The binder covers a helix and its neighbouring loops on a Vibrio CobQ/CobB/MinD/ParA nucleotide binding domain-containing protein. This surface is a strip of leucine and isoleucine side chains bordered by acidic and basic residues.

Target sequence: MIITIGGCKGGPGKSTTTVNLAVGLSKQGRDVLVIDADDQLATSKWFSYRNEQLNVVEINHAIAEGNISQTLLNFRKKYEIVLVDVAGGRTIELEAALKVSDLVLCPFEPSQLDLNTFPDFIQLIESAKVYNPKLKERFFLNRCAPLVSLDNQLEVIDALRKMPEITLLDTRIYTNKYFGKTFPLGLGVLEVPEATKAQENFNELLEELRECV

Starting minibinder, 93 residues: MQPDEIAEIFKDALDALEEEKQHLKDNPGGPEYEEEKAQFEANIAKVLKPLDYYLAPISEDDAPFMGDPQYRRDYARMKRRARKIKAKVLALQ

Computed backbone of the complex, before any changes:
């Protein structure tokens, strides 16, 4: 199964989602490979930090760039789950990954910038579905702050009712310091006992994804 | 599905307001108390305004979709949840 983590813009939200999903699925006993296809290499840096950790689940990773479709198909033969972290926006890597992916998982920050670029990203996914009809998309609100981003979250919901082909997950990922604190340690929030609220929140996402992962 | 998400967004806002209220109760003599209390009161108003929008009979954003029976059921459920949330927000004042 090939899962692309993509979005309207770049940033640590995609890489944070990728590494925490990899940890969560690996702790469930799934055979996971992470592909870093973002030229910023944030996911690869996370793995370099993880090499310093003791007693963590082993997660395989590789770097890929350019027209990666065949590379991903080859890795799907060897791994149960191939997670692909791509740079935000329209890139060669994103287009190539969407041609072969089973799922594109899209962290969406409730901000005016993401709202402004959302239609172009949706059109990219719709174009990919012409060539890859099995492709499913799942969006979720990421970095939510219940009071600070309230109006933006409501605006996202209003926009989505005008785009009926878009699937929004029920789970929202809230702003939490442990997503930032665990990343430079090469850990996921599920590996840090103190991160109780972040663990509960991310486990809700994992549970909701069981229908398609 | 979208109507249920609206109620969940307001539930999260209510939970955050309850945490702010508890903080004020736990810290009544702090040097920042009056500023924090003013911010809490502003946050209540910030939540009530959009709640009242969605509790109105039919919003402009929802009217095009009310021909769908499933949407009407989800919308009604959202309004029931929003009414309960509003009552709890008002009780925090």
């Amino acid at each position: 199964m090939i899962i692309t983590i993509g979005g309207c813009k770049g940033g640590p939200g995609k890489s944070t989602t990728t590494v925490n999903l990899a940890v969560g699925l690996s702790k469930q006993g799934r055979d996971v490979l992470v592909i870093d296809a973002d030229d910023q290499l944030a996911t690869s840096k996370w793995f370099s930090y993880r090499n310093e950790q003791l007693n963590v689940v082993e997660i395989n990773h590789a770097i890929a760039e350019g027209n990666i479709s065949q590379t991903l198909l080859n890795f799907r033969k060897k791994y149960e789950i191939v997670l692909v972290d791509v740079a935000g926006g329209r890139t060669i890597e994103l287009e190539a990954a969407l041609k072969v992916s089973d799922l594109v998982l899209c962290p969406f920050e409730p901000s005016q910038l993401d709202l402004n670029t959302f239609p172009d990203f949706i059109q990219l996914i719709e174009s990919a579905k012409v060539y890859n009809p099995k492709l499913k998309e799942r969006f979720f609100l990421n970095r939510c702050a219940p009071l600070v981003s309230l109006d933006n979250q409501l605006e996202v919901i209003d926009a989505l009712r005008k785009m009926p082909e878009i699937t929004l997950l029920d789970t929202r990922i809230y702003t939490n310091k442990y997503f930032g604190k665990t990343f430079p340690l090469g850990l996921g929030v599920l590996e840090v006992p103190e991160a109780t609220k972040a663990q509960e929140n991310f486990n809700e996402l994992l549970e909701e994804l069981r229908e398609c992962v | 599905m979208q109507p249920d998400e609206i109620a969940e967004i307001f539930k999260d806002a209510l939970d955050a307001l309850e945490e702010e209220k508890q903080h004020l109760k736990d810290n009544p003599g702090g040097p920042e108390y009056e500023e924090e209390k003013a911010q809490f009161e502003a946050n209540i108003a910030k939540v009530l305004k959009p709640l009242d929008y969605y509790l109105a009979p039919i919003s402009e954003d929802d009217a095009p979709f009310m021909g769908d029976p499933q949407y009407r059921r989800d919308y009604a459920r959202m309004k029931r949840r929003a009414r309960k949330i509003k009552a709890k927000v008002l009780a925090l004042q």

All structures and binding effects here are computed, not measured. In the starting model, binder helices 1 and 2 lie over target L147, L154 and I157, while a binder loop meets target R161. Each variant makes one replacement in the current lead, initially the starting design. Residues numbered above 93 belong to the target.

E19Y replaces a helix 1 glutamate that forms a salt bridge with target K197. The variant's affinity is estimated to be far lower than that of the current lead. It cannot be placed reliably on the target, perhaps because a bulky, neutral ring cannot replace the charge pair.

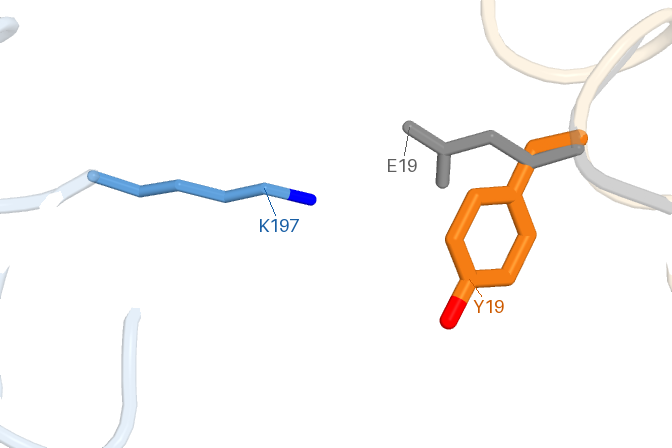
E19Y overlaid on the earlier pose near target K197, with the old side chain gray, the new one orange and target residues blue. Dashes in these pictures mark polar contacts in a single prediction; the text counts only contacts that most of the models share.

A16V enlarges a helix 1 alanine that rests against target L147. Predicted affinity goes down. No dependable bound structure emerges, but branched valine may crowd L147, and it generally suits a helix less well than alanine.

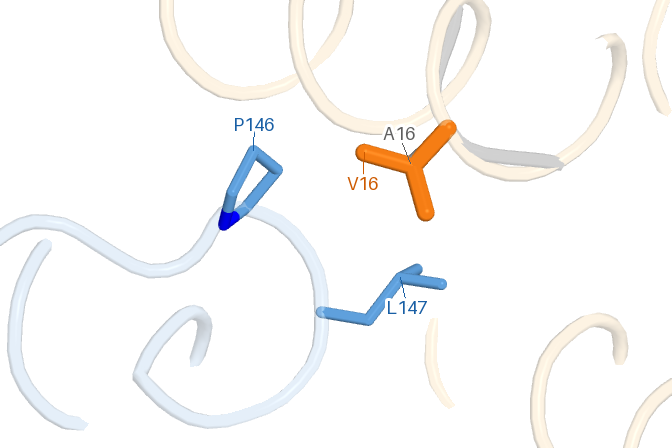
A16V overlaid on the earlier pose, with target P146 and L147.

M1Q changes the binder's first residue, which grazes target L168 and D170. All told, the variant is predicted to bind far more weakly. Its placement is uncertain, and such faint original contacts do not explain the loss.

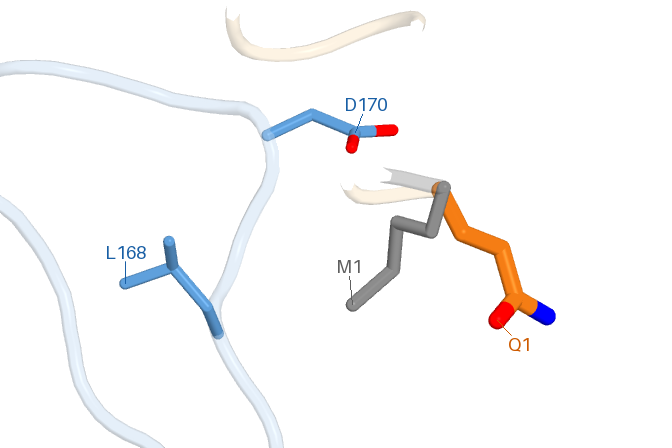
M1Q with target L168 and D170.

Y71E puts an acid in place of a helix 3 tyrosine that only brushes target R161. The binder bearing Y71E is expected to stick far worse than the current lead. The model settles on no clear binding mode. One possibility is that the added charge disturbs binder D61 and D62, acids that already engage R161.

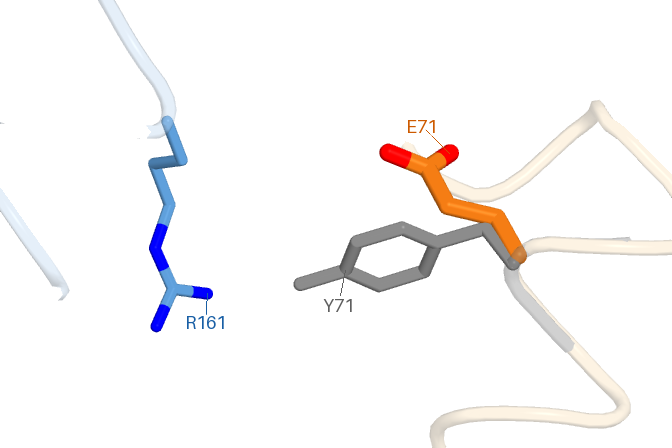
Y71E overlaid on the earlier pose, with target R161.

Y53R replaces a helix 2 tyrosine that has no consistent contact with the target. The prediction for Y53R is an improvement, and it becomes the current lead. R53 forms a salt bridge with target D158, so the gain probably comes from a long, positive side chain reaching an acid beside the hydrophobic strip.

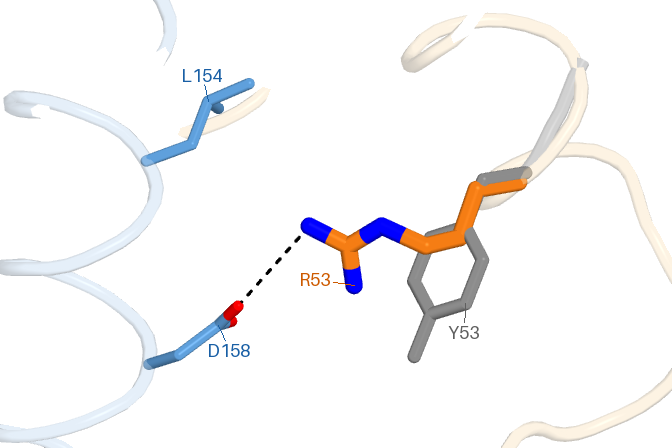
Y53R with target L154 and D158.

F10L shrinks a helix 1 residue that lies against target L154. The variant's affinity is estimated to be higher than that of the current lead, and F10L is carried forward. L10 only skims target L150 and L154, while binder D12 loses its contact with P146 and binder D61 its salt bridge with K162. These changes do not explain the gain, though leucine may fit more easily between the helices.

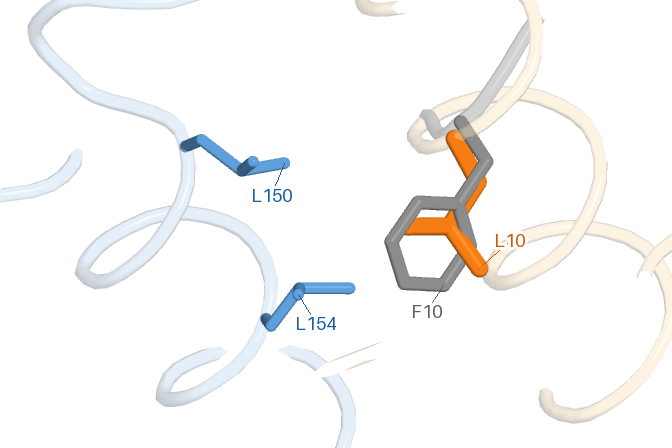
F10L with target L150 and L154.

Y54K replaces a helix 2 tyrosine that touches target L154 and hydrogen-bonds to D158. Predicted affinity stays about the same, and the lead keeps tyrosine. K54 makes a salt bridge with D158 but gives up the L154 contact and sits near the positive R161, effects that plausibly cancel.

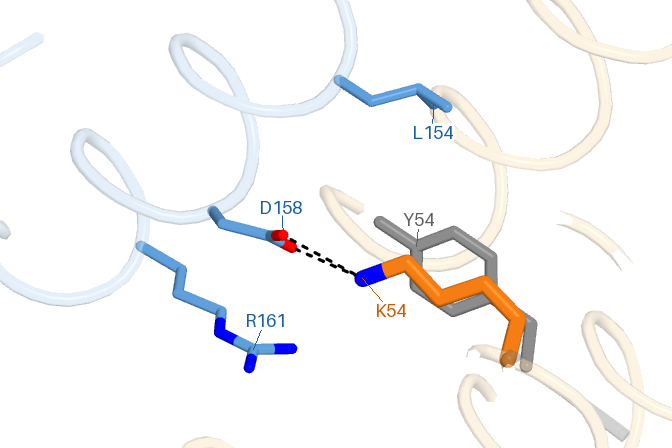
Y54K with target L154, D158 and R161.

E5R reverses the charge of a helix 1 residue that contacts target I157 and lies close to D170. Overall, the variant is predicted to bind far more strongly, and it becomes the current lead. R5 retains the I157 contact, reaches L168, hydrogen-bonds to the backbone of L168 and L169, and forms a salt bridge with D170. Binder I6 also gains contact with L154. Turning repulsion into attraction, with added backbone bonds, likely accounts for the gain.

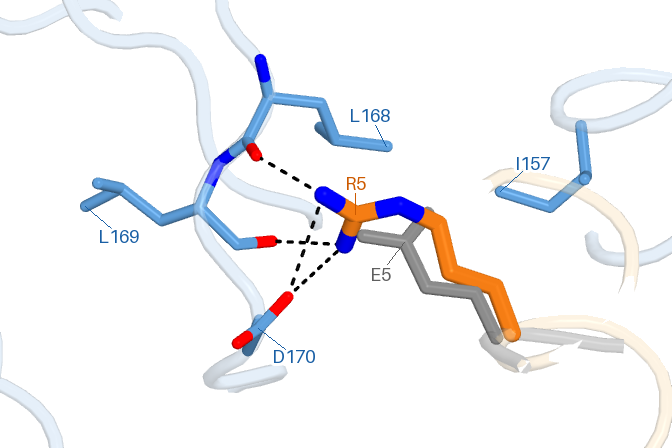
E5R with target I157, L168, L169 and D170.

L10E introduces an acid where the binder's leucine lightly touches target L150 and L154. The binder bearing L10E is expected to stick far worse than the current lead. No reliable complex is predicted. Even with little direct contact, this position probably lies in surroundings too hydrophobic for a carboxylate.

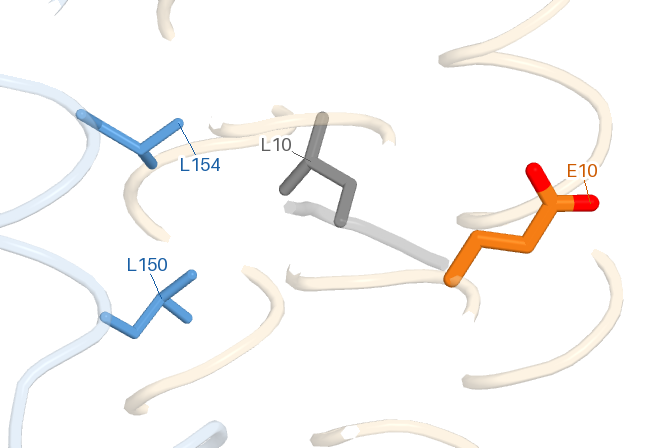
L10E overlaid on the earlier pose, with target L150 and L154.

V47W enlarges a helix 2 valine seated against target L150. The computed result is a large setback. The variant has no well-defined position on the target, which suggests that the indole ring needs more room than the site offers.

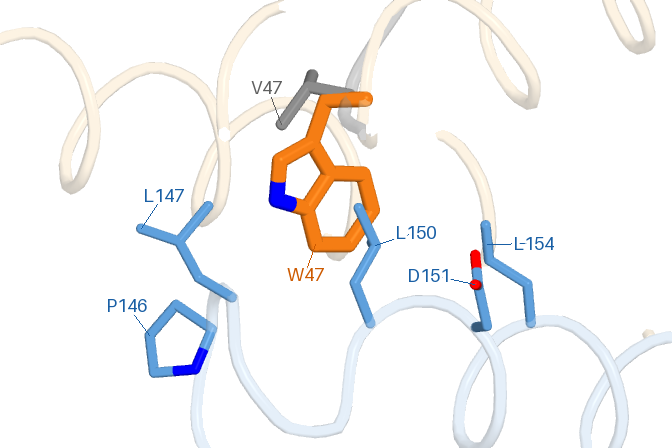
V47W overlaid on the earlier pose, with target L147, L150, D151 and L154.

M1S shortens the first residue, which has no lasting target contact in the current lead. The variant's affinity is estimated to be higher than the lead's, and M1S is kept. S1 makes no steady contact either. Binder Q2 gains a hydrogen bond to target D158, while R5 loses its bond to the L169 backbone. The benefit may be indirect, through a small adjustment at the start of helix 1.

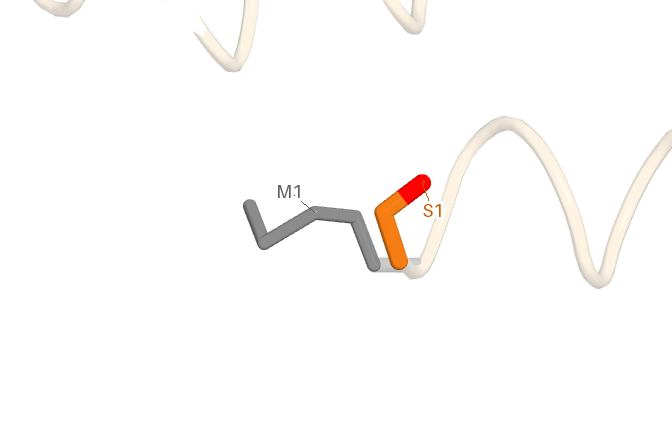
M1S, with no target residue near enough to be drawn.

A13W places a large aromatic group where a helix 1 alanine meets target L150. Predicted affinity goes down sharply. The model cannot dock this variant with confidence, probably because the helix approaches the target too closely here to admit tryptophan.

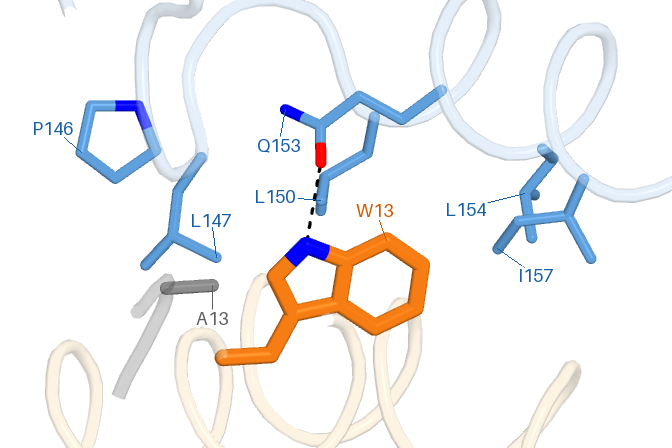
A13W with target L147, L150, Q153 and L154.

V47L lengthens the helix 2 valine that contacts target L150. On balance, the variant is predicted to bind about as strongly as the current lead, so valine stays. L47 touches the same target leucine. The site appears to tolerate a modest increase in aliphatic size, though not the bulk of tryptophan.

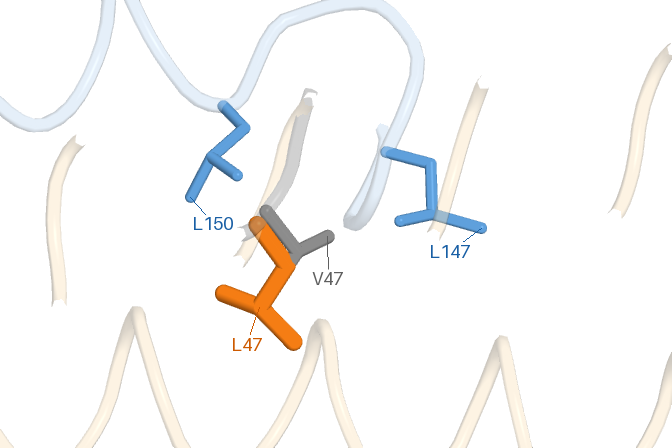
V47L with target L147 and L150.

I9H replaces a helix 1 isoleucine nestled among target Q153, L154 and R172. The binder bearing I9H is expected to stick worse than the current lead. H9 keeps those neighbours, adds I157, and hydrogen-bonds to Q153 and R172. Binder R5 regains its bond to the L169 backbone, but V47 loses touch with L150. The new bonds may not repay the cost of burying a polar ring and loosening the nearby packing.

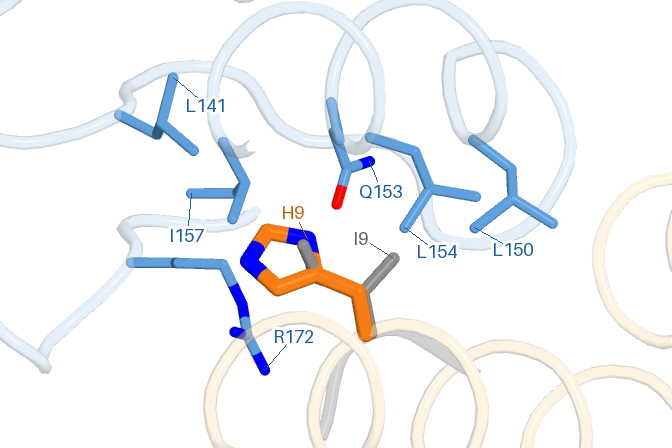
I9H with target L150, Q153, L154, I157 and R172.

Y71D replaces the helix 3 tyrosine, which in the current lead hydrogen-bonds to target R161. The prediction for Y71D is a setback. D71 has no stable target contact, and R161 also loses its hydrogen bond with the binder's D61 backbone and its salt bridge with D62. Together with Y71E, this suggests that tyrosine supports the arrangement around R161 in a way that acids do not.

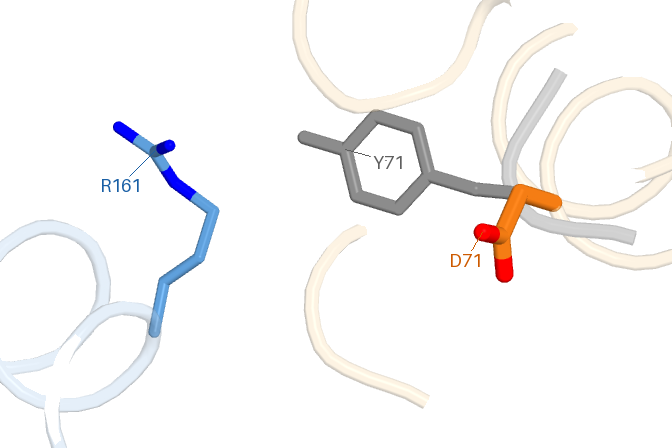
Y71D with target R161.

The highest-ranked design is M1S/E5R/F10L/Y53R, which has a confidently modelled interface and is predicted to bind far better than the starting design.

Its sequence: SQPDRIAEILKDALDALEEEKQHLKDNPGGPEYEEEKAQFEANIAKVLKPLDRYLAPISEDDAPFMGDPQYRRDYARMKRRARKIKAKVLALQ

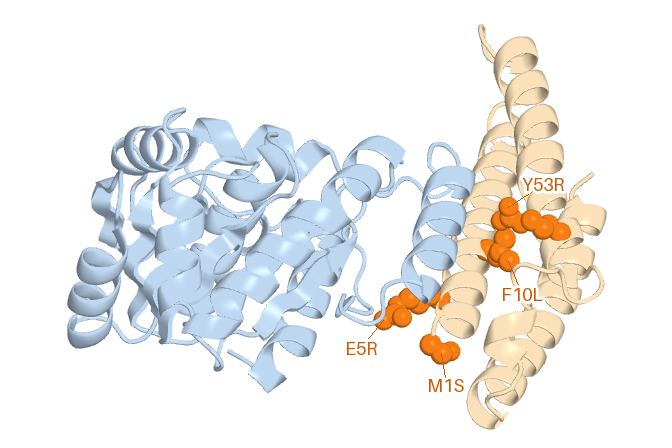
The final complex, with the target pale blue, the binder pale orange and the M1S/E5R/F10L/Y53R side chains as orange spheres.

The predictions favor a close-fitting, nonpolar centre over target L147, L150, L154 and I157, supplied by binder I6, I9, A13, A16, L17, V47 and P50. Alanine is preferred to the larger residues tried at 13 and 16, and isoleucine to histidine at 9. Position 47 takes valine or leucine, and position 10 does best with leucine. Serine is preferred at position 1, for no clear structural reason.

Around that centre, they favor complementary charges and hydrogen bonds: arginine at binder position 5 for target D170 and the adjacent backbone, arginine at 53 for D158, and Y71 alongside D61 and D62 for R161. Glutamate is preferred to tyrosine at 19, although its salt bridge with K197 is not among the final contacts. Binder D12 engages R172 and Y174, and K46 bonds to the backbone of L147 and V148, but neither is tested by replacement. The changes to avoid are added bulk at 13 or 16, tryptophan at 47, polar or charged side chains at 9 and 10, glutamine at 1, and acids at 5 or 71.